A site that sets charged side chains beside exposed hydrocarbon poses a double problem: a binder must cover the nonpolar surface without stranding the polar groups around it. Such a site, formed largely of loops, lay on a YggS family pyridoxal phosphate-dependent enzyme from Actinomycetota. All structures and outcomes described here were computed, not measured.

The target sequence was: MYLDKLESLNQEITALQKNYGLDNRKVEIMVVTKNQSNDTVTQLMDYKHNYFGENRVDELKVKKQSFPSARFAFIAPIQSRKFQTIMDYADEIHSIRRKKEIKIMSDSSWGGDYFIQVNIDNDTQKSGVEFAEVAQLIAYAEKEYKLPKGLMCIRSLSKDSNSSESFEKMKELNKAIKQIYPNYMSKLSMGMSNDYREAIIYGATVVRIGSKIFGF

The starting design, a 70-residue minibinder, was: MTEEQEKKEKKIKKEIKELLEKEDTMPPEEMVSRLKELLEKVRENPFFDLEIRLEHMISHFKDRIKERAQ

The two are predicted to dock like this:
Amino acid sequence: MYLDKLESLNQEITALQKNYGLDNRKVEIMVVTKNQSNDTVTQLMDYKHNYFGENRVDELKVKKQSFPSARFAFIAPIQSRKFQTIMDYADEIHSIRRKKEIKIMSDSSWGGDYFIQVNIDNDTQKSGVEFAEVAQLIAYAEKEYKLPKGLMCIRSLSKDSNSSESFEKMKELNKAIKQIYPNYMSKLSMGMSNDYREAIIYGATVVRIGSKIFGF
Amino acid sequence: MTEEQEKKEKKIKKEIKELLEKEDTMPPEEMVSRLKELLEKVRENPFFDLEIRLEHMISHFKDRIKERAQ
Repeated sequence: MYLDKLESLNQEITALQKNYGLDNRKVEIMVVTKNQSNDTVTQLMDYKHNYFGENRVDELKVKKQSFPSARFAFIAPIQSRKFQTIMDYADEIHSIRRKKEIKIMSDSSWGGDYFIQVNIDNDTQKSGVEFAEVAQLIAYAEKEYKLPKGLMCIRSLSKDSNSSESFEKMKELNKAIKQIYPNYMSKLSMGMSNDYREAIIYGATVVRIGSKIFGF
Repeated sequence: MTEEQEKKEKKIKKEIKELLEKEDTMPPEEMVSRLKELLEKVRENPFFDLEIRLEHMISHFKDRIKERAQ
């Protein structure tokens, strides 16, 4: 039962934070609702969960229209022709990686929150801002629009993966940004079903969970 | 996940890694096509972690195609 899995996950995260002395940081679970029905979202909201992630623009639109009081985050790569629709229906966008995207949000006066996606493992096979260039993009955003709410990453899929190293780098980058911009909100969107525990230990404030809740 | 689904997920992860090892010799158009085939297999299953990873990989290689044309 997916509601039982969500409750178990909430209890696990609470215990994890207590065990590591991290219980002064709020960790939000973004429940990824791709391919889930409106009935499923209704049941989650009846359970007092109202923060969801979507990877398809058509599902984002339908669900936000059906549940206007819920928070929806868009987490997939942005296709230029769909960007206006994403801004119309998303409360958050976690996949911003280009000056052009920041310019478009600024020109639209879009009021939602956004995260800059960082290519933290310096992996040429996945998207995101290269680690060395993040400060330049933040400076541009501060001048042209507003600071991001935080940073996002998806750790590399490799046979020698070291997910703790990636998350530690994200924590240090976030700390460096806060030193420069005292009003920066310092959120970290990182950790998915297979690595959320490590992500939380290293500073995640949003974990993105789909298959752990809706899998078998 | 069931044992069958876990085995299928591991197989798809291996196929992704094998494709990425060929990046230097494979045209990015072929890479996009091959990754899209894997994405369809992933979408039939509750493998969201792989789905989002594949979407971002495909976007990366599409950017390479666009940049080459500039």

The binder met the target mainly through its third helix. Each new design carried a few replacements and was compared with the template, the best design up to that point.

The first design replaced I to T at position 52 and R to Y at position 53, and it underperformed in silico by a wide margin. In the third helix, I52 had rested against target I75, A76 and M192, while R53 lay along target I154, L157 and M192 and hydrogen-bonded to the backbone of R155. The variant could not be placed reliably. Threonine brings a hydroxyl into nonpolar surroundings and tyrosine lacks arginine's flexibility, so either could have been responsible.

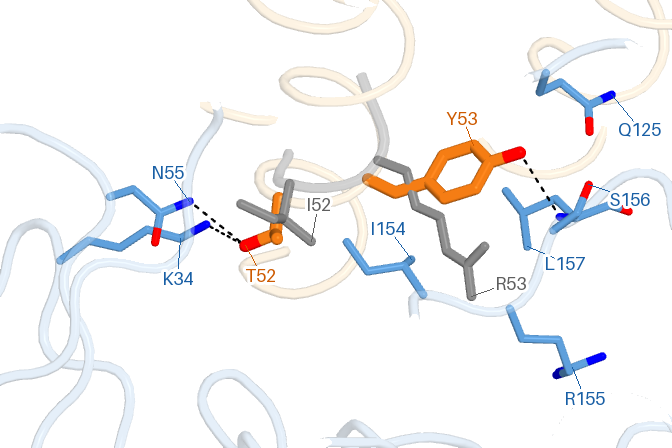
R to Y at 53 and I to T at 52 near target I154, R155 and L157, with old side chains gray, new ones orange and target residues blue. Dashes in these pictures mark polar contacts in a single prediction; the text goes by what most predictions agree on, which may be fewer bonds.

The second design combined P to R at position 46, E to M at position 51 and R to Q at position 53. It too underperformed heavily in silico, with no dependable binding geometry. Loop residue P46 had only grazed the target, but E51, in the third helix, had formed a salt bridge with target K34 and a hydrogen bond with target N55. Methionine can reproduce neither, and glutamine shortened and neutralized position 53.

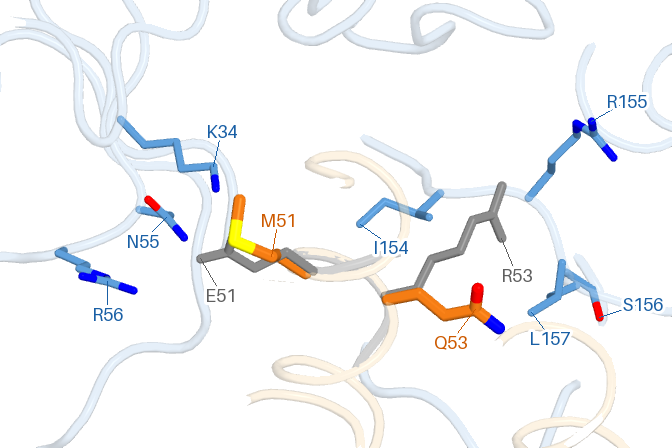
R to Q at 53 and E to M at 51, overlaid on the template's pose, with target K34, N55 and L157.

Next came D to N at position 49, L to A at position 50 and E to M at position 51, which together left the design far behind the template in silico. D49 had adjoined target M192 and S193, and L50 had brushed target L157. No convincing complex emerged, possibly because two nearby carboxylates had disappeared at once.

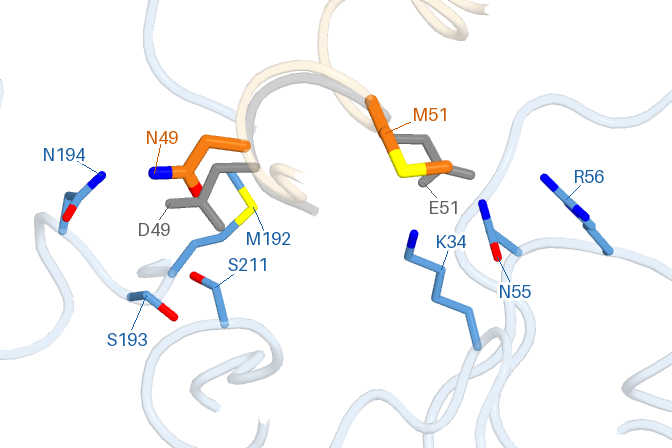
D to N at 49 and E to M at 51, overlaid on the template's pose, with target K34, M192 and S193.

With L to T at position 20, R to W at position 53 and S to F at position 59, the fourth design greatly underperformed in silico. L20, in the first helix, had no consistent target partner, whereas S59 sat against target P77 and hydrogen-bonded to target R97. The variant's placement was uncertain. Large rings at 53 and 59 may have crowded the binding face.

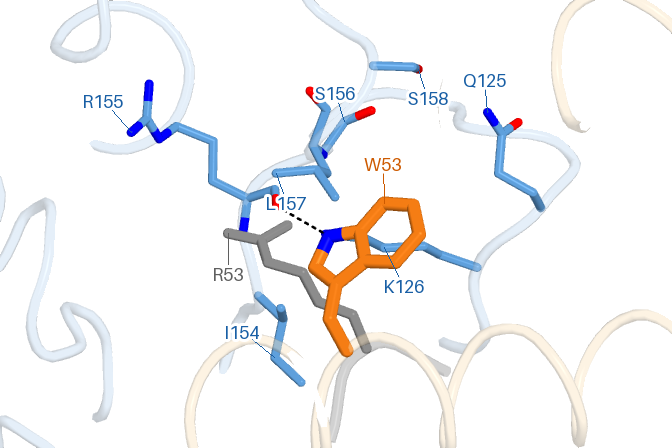
R to W at 53 beside target I154, R155 and L157.

The fifth design, with E to D at position 9 and D to N at position 63, underperformed in silico. Position 9 had no lasting target contact in either form. D63, late in the third helix, had formed salt bridges with target R97 and R98, but neutral N63 scarcely reached them, and binder S59 lost its hydrogen bond to R97. This suggested that the paired arginines favored a negative charge.

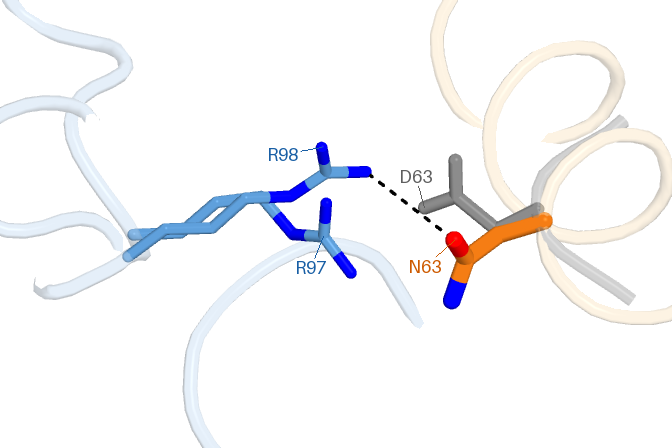
D to N at 63 opposite target R97 and R98.

Replacing E to L at position 23 and F to A at position 48 also gave a design that underperformed in silico. Loop position 23 stayed out of regular contact. At the start of the third helix, F48 had spanned target V32, K34, N55 and I75, whereas alanine reached only K34. Lost nonpolar burial was the likeliest cost.

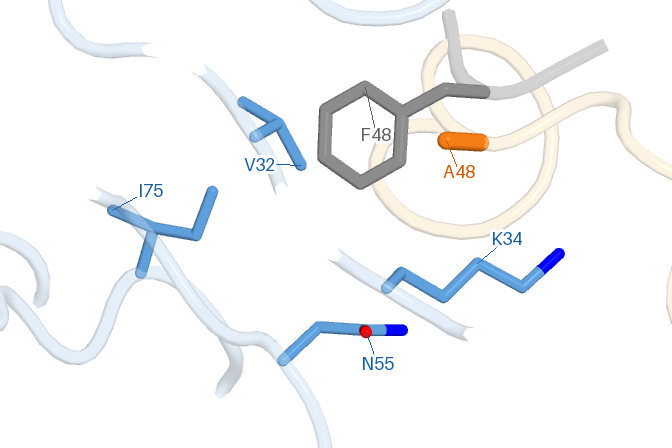
F to A at 48 among target V32, K34, N55 and I75.

The seventh design carried E to Q at position 51 and I to V at position 52. It underperformed severely in silico and found no well-defined position on the target. Both replacements were conservative, yet glutamine cannot form the salt bridge to target K34, and valine offers less hydrocarbon to target I75, A76 and M192. Their effects could not be separated.

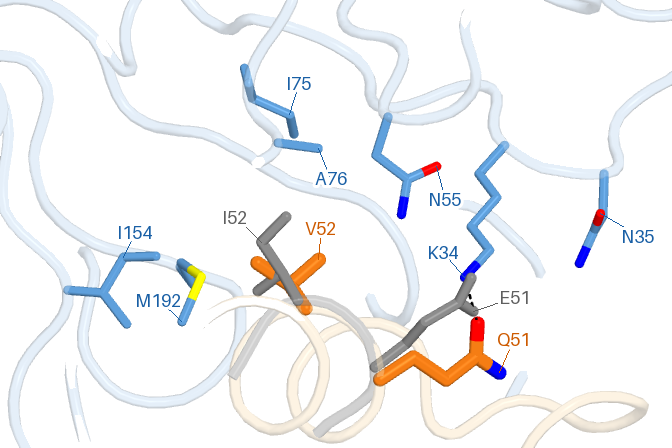
I to V at 52 and E to Q at 51 with target K34, N55, I75 and M192.

H to K at position 56, joined with D to S at position 63, produced another large underperformance in silico. Midway along the third helix, H56 had fitted against target A76, P77 and I154, hydrogen-bonding to Q117 and the backbone of I75. The variant's arrangement was unresolved. Lysine probably substituted poorly for a flat polar ring, and serine removed the charge facing target R97 and R98.

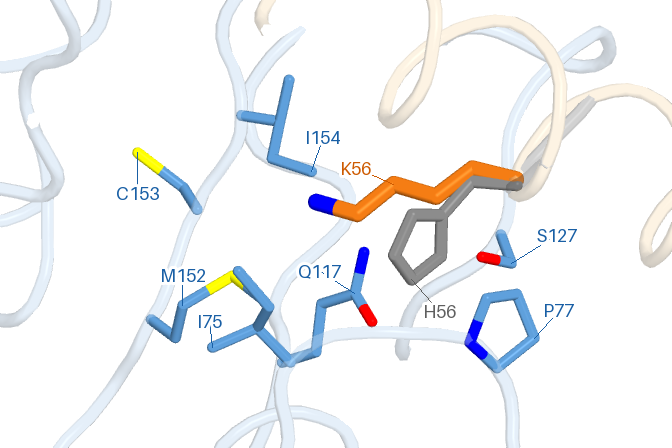
H to K at 56, overlaid on the template's pose, with target I75, P77 and Q117.

The ninth design introduced K to L at position 17, R to Y at position 43 and M to I at position 57, and it outperformed the template in silico. L17, in the first helix, kept the contact with target L157 and extended it to S158, while binder I57 and L50 also settled against L157. In the second helix, R43 had stood near the like-charged target R56; tyrosine instead lay against that arginine and hydrogen-bonded to it. Better nonpolar coverage and relief of repulsion were both plausible contributors. All three replacements entered the template.

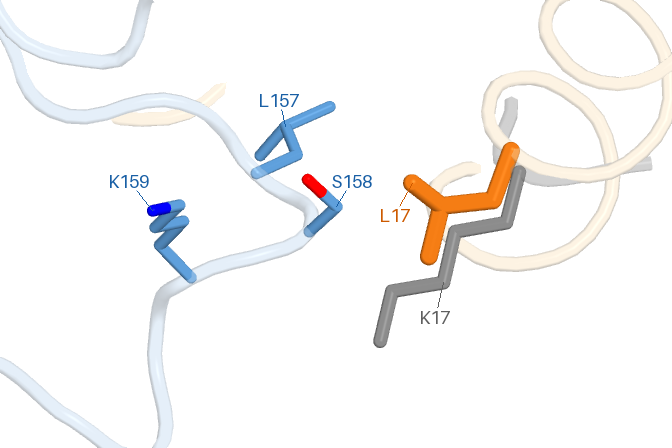
K to L at 17 beside target L157, S158 and K159.

The tenth design made the replacements H to Q at position 56 and D to N at position 63, and underperformed by a large margin in silico. Binder Q56 kept the hydrogen bond to target Q117 but lost target A76 and the backbone bond to I75. N63 again gave up the salt bridges, and binder S59 again released target R97. New contacts from binder E23 and H60 to target Q125 evidently did not compensate.

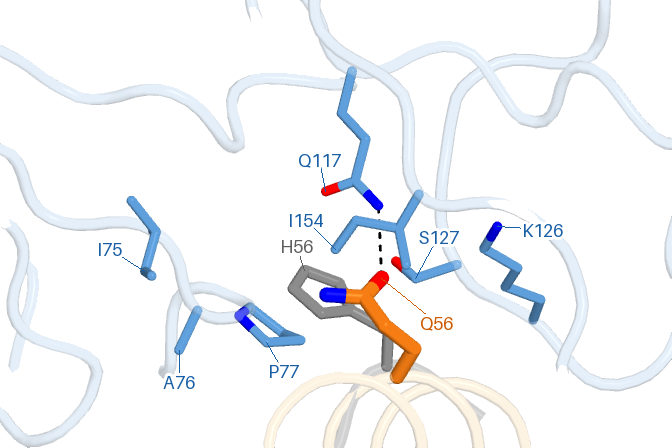
H to Q at 56 among target I75, A76, P77 and Q117.

Pairing R to K at position 53 with H to Y at position 56 gave a design that outperformed the template in silico. K53 preserved the contacts with target I154, L157 and M192, exchanging the salt bridge that R53 had by then formed with target D195 for a hydrogen bond to the R155 backbone. Y56 retained histidine's hydrogen bonds and neighbors while also lying against target Q117 and K126. A larger polar ring seemed to fill this space better, although the lysine may have contributed. Both replacements were carried forward.

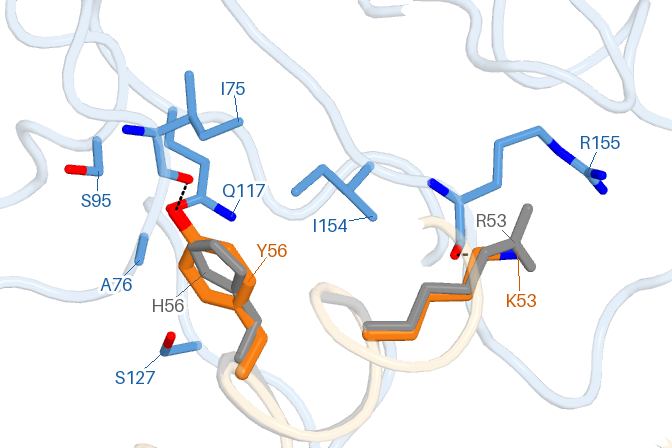
H to Y at 56 and R to K at 53 with target I75, Q117, I154 and R155.

The twelfth design, F to Q at position 47 with D to N at position 49, greatly underperformed in silico. Loop position 47 was peripheral before and after. In this template D49 touched target M192 and hydrogen-bonded to N194 and the backbones of S193 and N194. N49 abandoned these for target S211, and binder Y43 lost its bonds to target K34 and E59. A carboxylate was probably the better acceptor for those backbone amides.

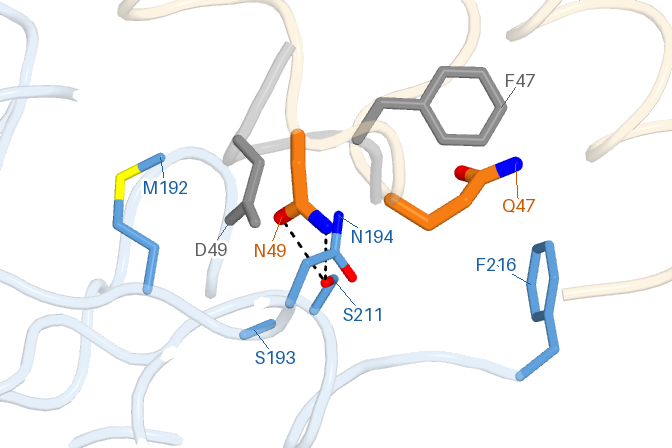
D to N at 49 and F to Q at 47 near target S193, N194 and S211.

E to A at position 51 and D to S at position 63 were then combined, and the design underperformed drastically in silico. No trustworthy complex was obtained. The replacements removed the salt bridges to target K34 on one side of the site and to R97 and R98 on the other, which may have left the helix without electrostatic anchors.

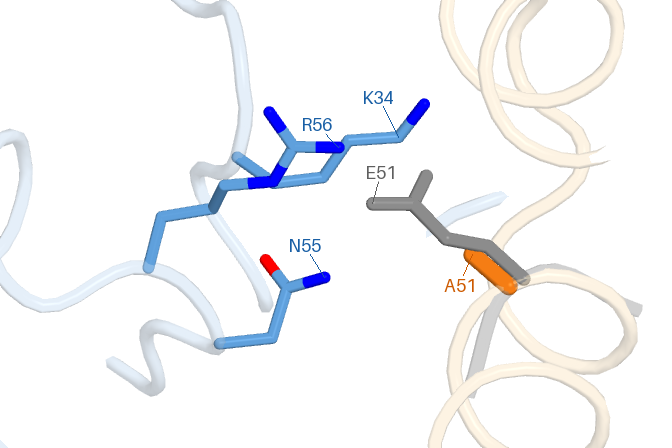
E to A at 51, overlaid on the template's pose, with target K34, N55 and R56.

The fourteenth design, with N to M at position 45 and E to Q at position 55, outperformed the template in silico. Loop position 45 kept its backbone hydrogen bond to target K34, and binder V42 gained one. In the third helix, Q55 surrendered glutamate's salt bridge to target R56 but stayed against target P77 and hydrogen-bonded to both the side chain and backbone of target N55. An amide can donate as well as accept, which may explain why this charge was dispensable. Both replacements joined the template.

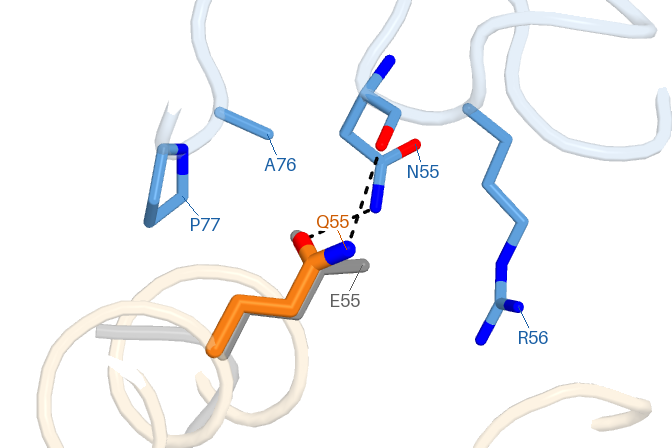
E to Q at 55 with target N55, R56 and P77.

M to A at position 1, together with E to M at position 51, yielded a design that underperformed sharply in silico and could not be positioned with confidence. The terminal M1 had leaned on target G215 and F216. E51 now bridged both target K34 and R56 while bonding to N55, so methionine presumably left that polar cluster unsatisfied.

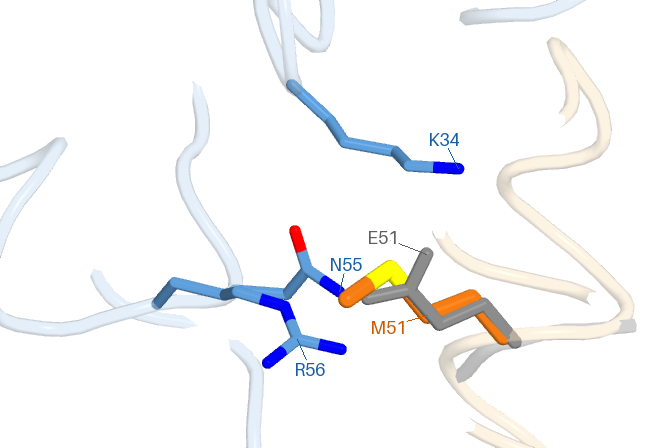
E to M at 51, overlaid on the template's pose, with target K34, N55 and R56.

The sixteenth design had F to Q at position 47 and D to V at position 49. It fell far short of the template in silico, without a credible binding mode. F47 had only skimmed target K34, whereas D49 hydrogen-bonded to the target S193 backbone, which a valine side chain cannot do. Because Q47 also accompanied the twelfth design, a cost from losing the phenylalanine remained possible.

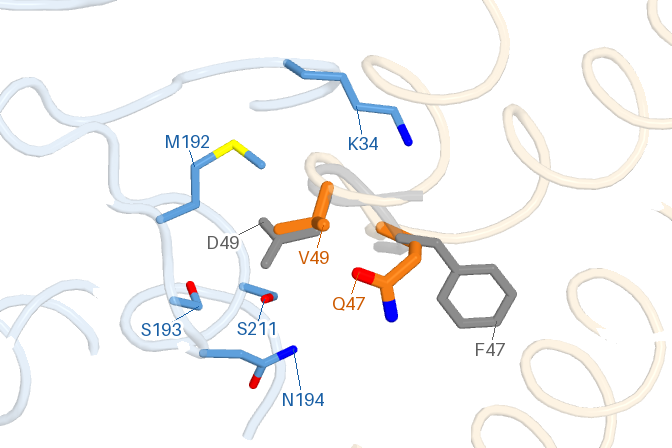
D to V at 49 and F to Q at 47, overlaid on the template's pose, with target M192, S193 and N194.

The fourteenth design was therefore the best overall. It far outperformed the starting design in silico, had a confidently predicted interface, and carried L17, Y43, M45, K53, Q55, Y56 and I57.

Its sequence was: MTEEQEKKEKKIKKEILELLEKEDTMPPEEMVSRLKELLEKVYEMPFFDLEIKLQYIISHFKDRIKERAQ

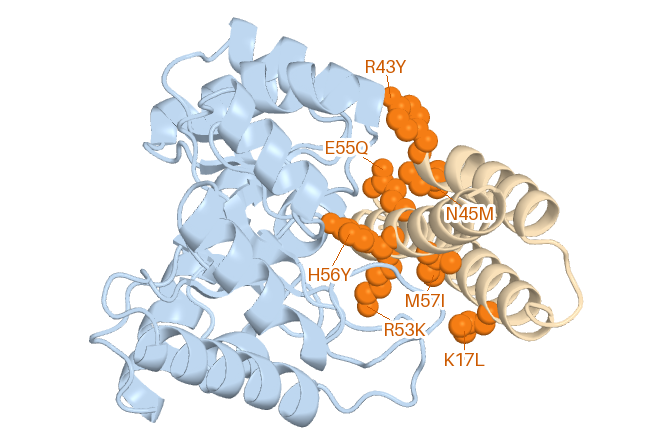
The final complex, with the target pale blue, the binder pale orange and side chains differing from the start as orange spheres.

The predictions favored an interface carried by the binder's third helix, although replacements were always made in groups and individual roles remained inferences. They favored carboxylates at 49 for the target S193 backbone, at 51 for target K34 and R56, and at 63 for target R97 and R98. Among these belonged a large hydrophobe at 48, isoleucine at 52, a long, flexible cation at 53, a neutral amide at 55, a polar ring such as tyrosine at 56 and a small hydrogen-bonding residue at 59. At the margins, nonpolar side chains around target L157 and tyrosine facing target R56 were preferred. The changes to avoid, by the same predictions, were neutralizing 49, 51 or 63, shrinking 48 or 52, removing the ring at 56, and placing bulky aromatics at 53 or 59.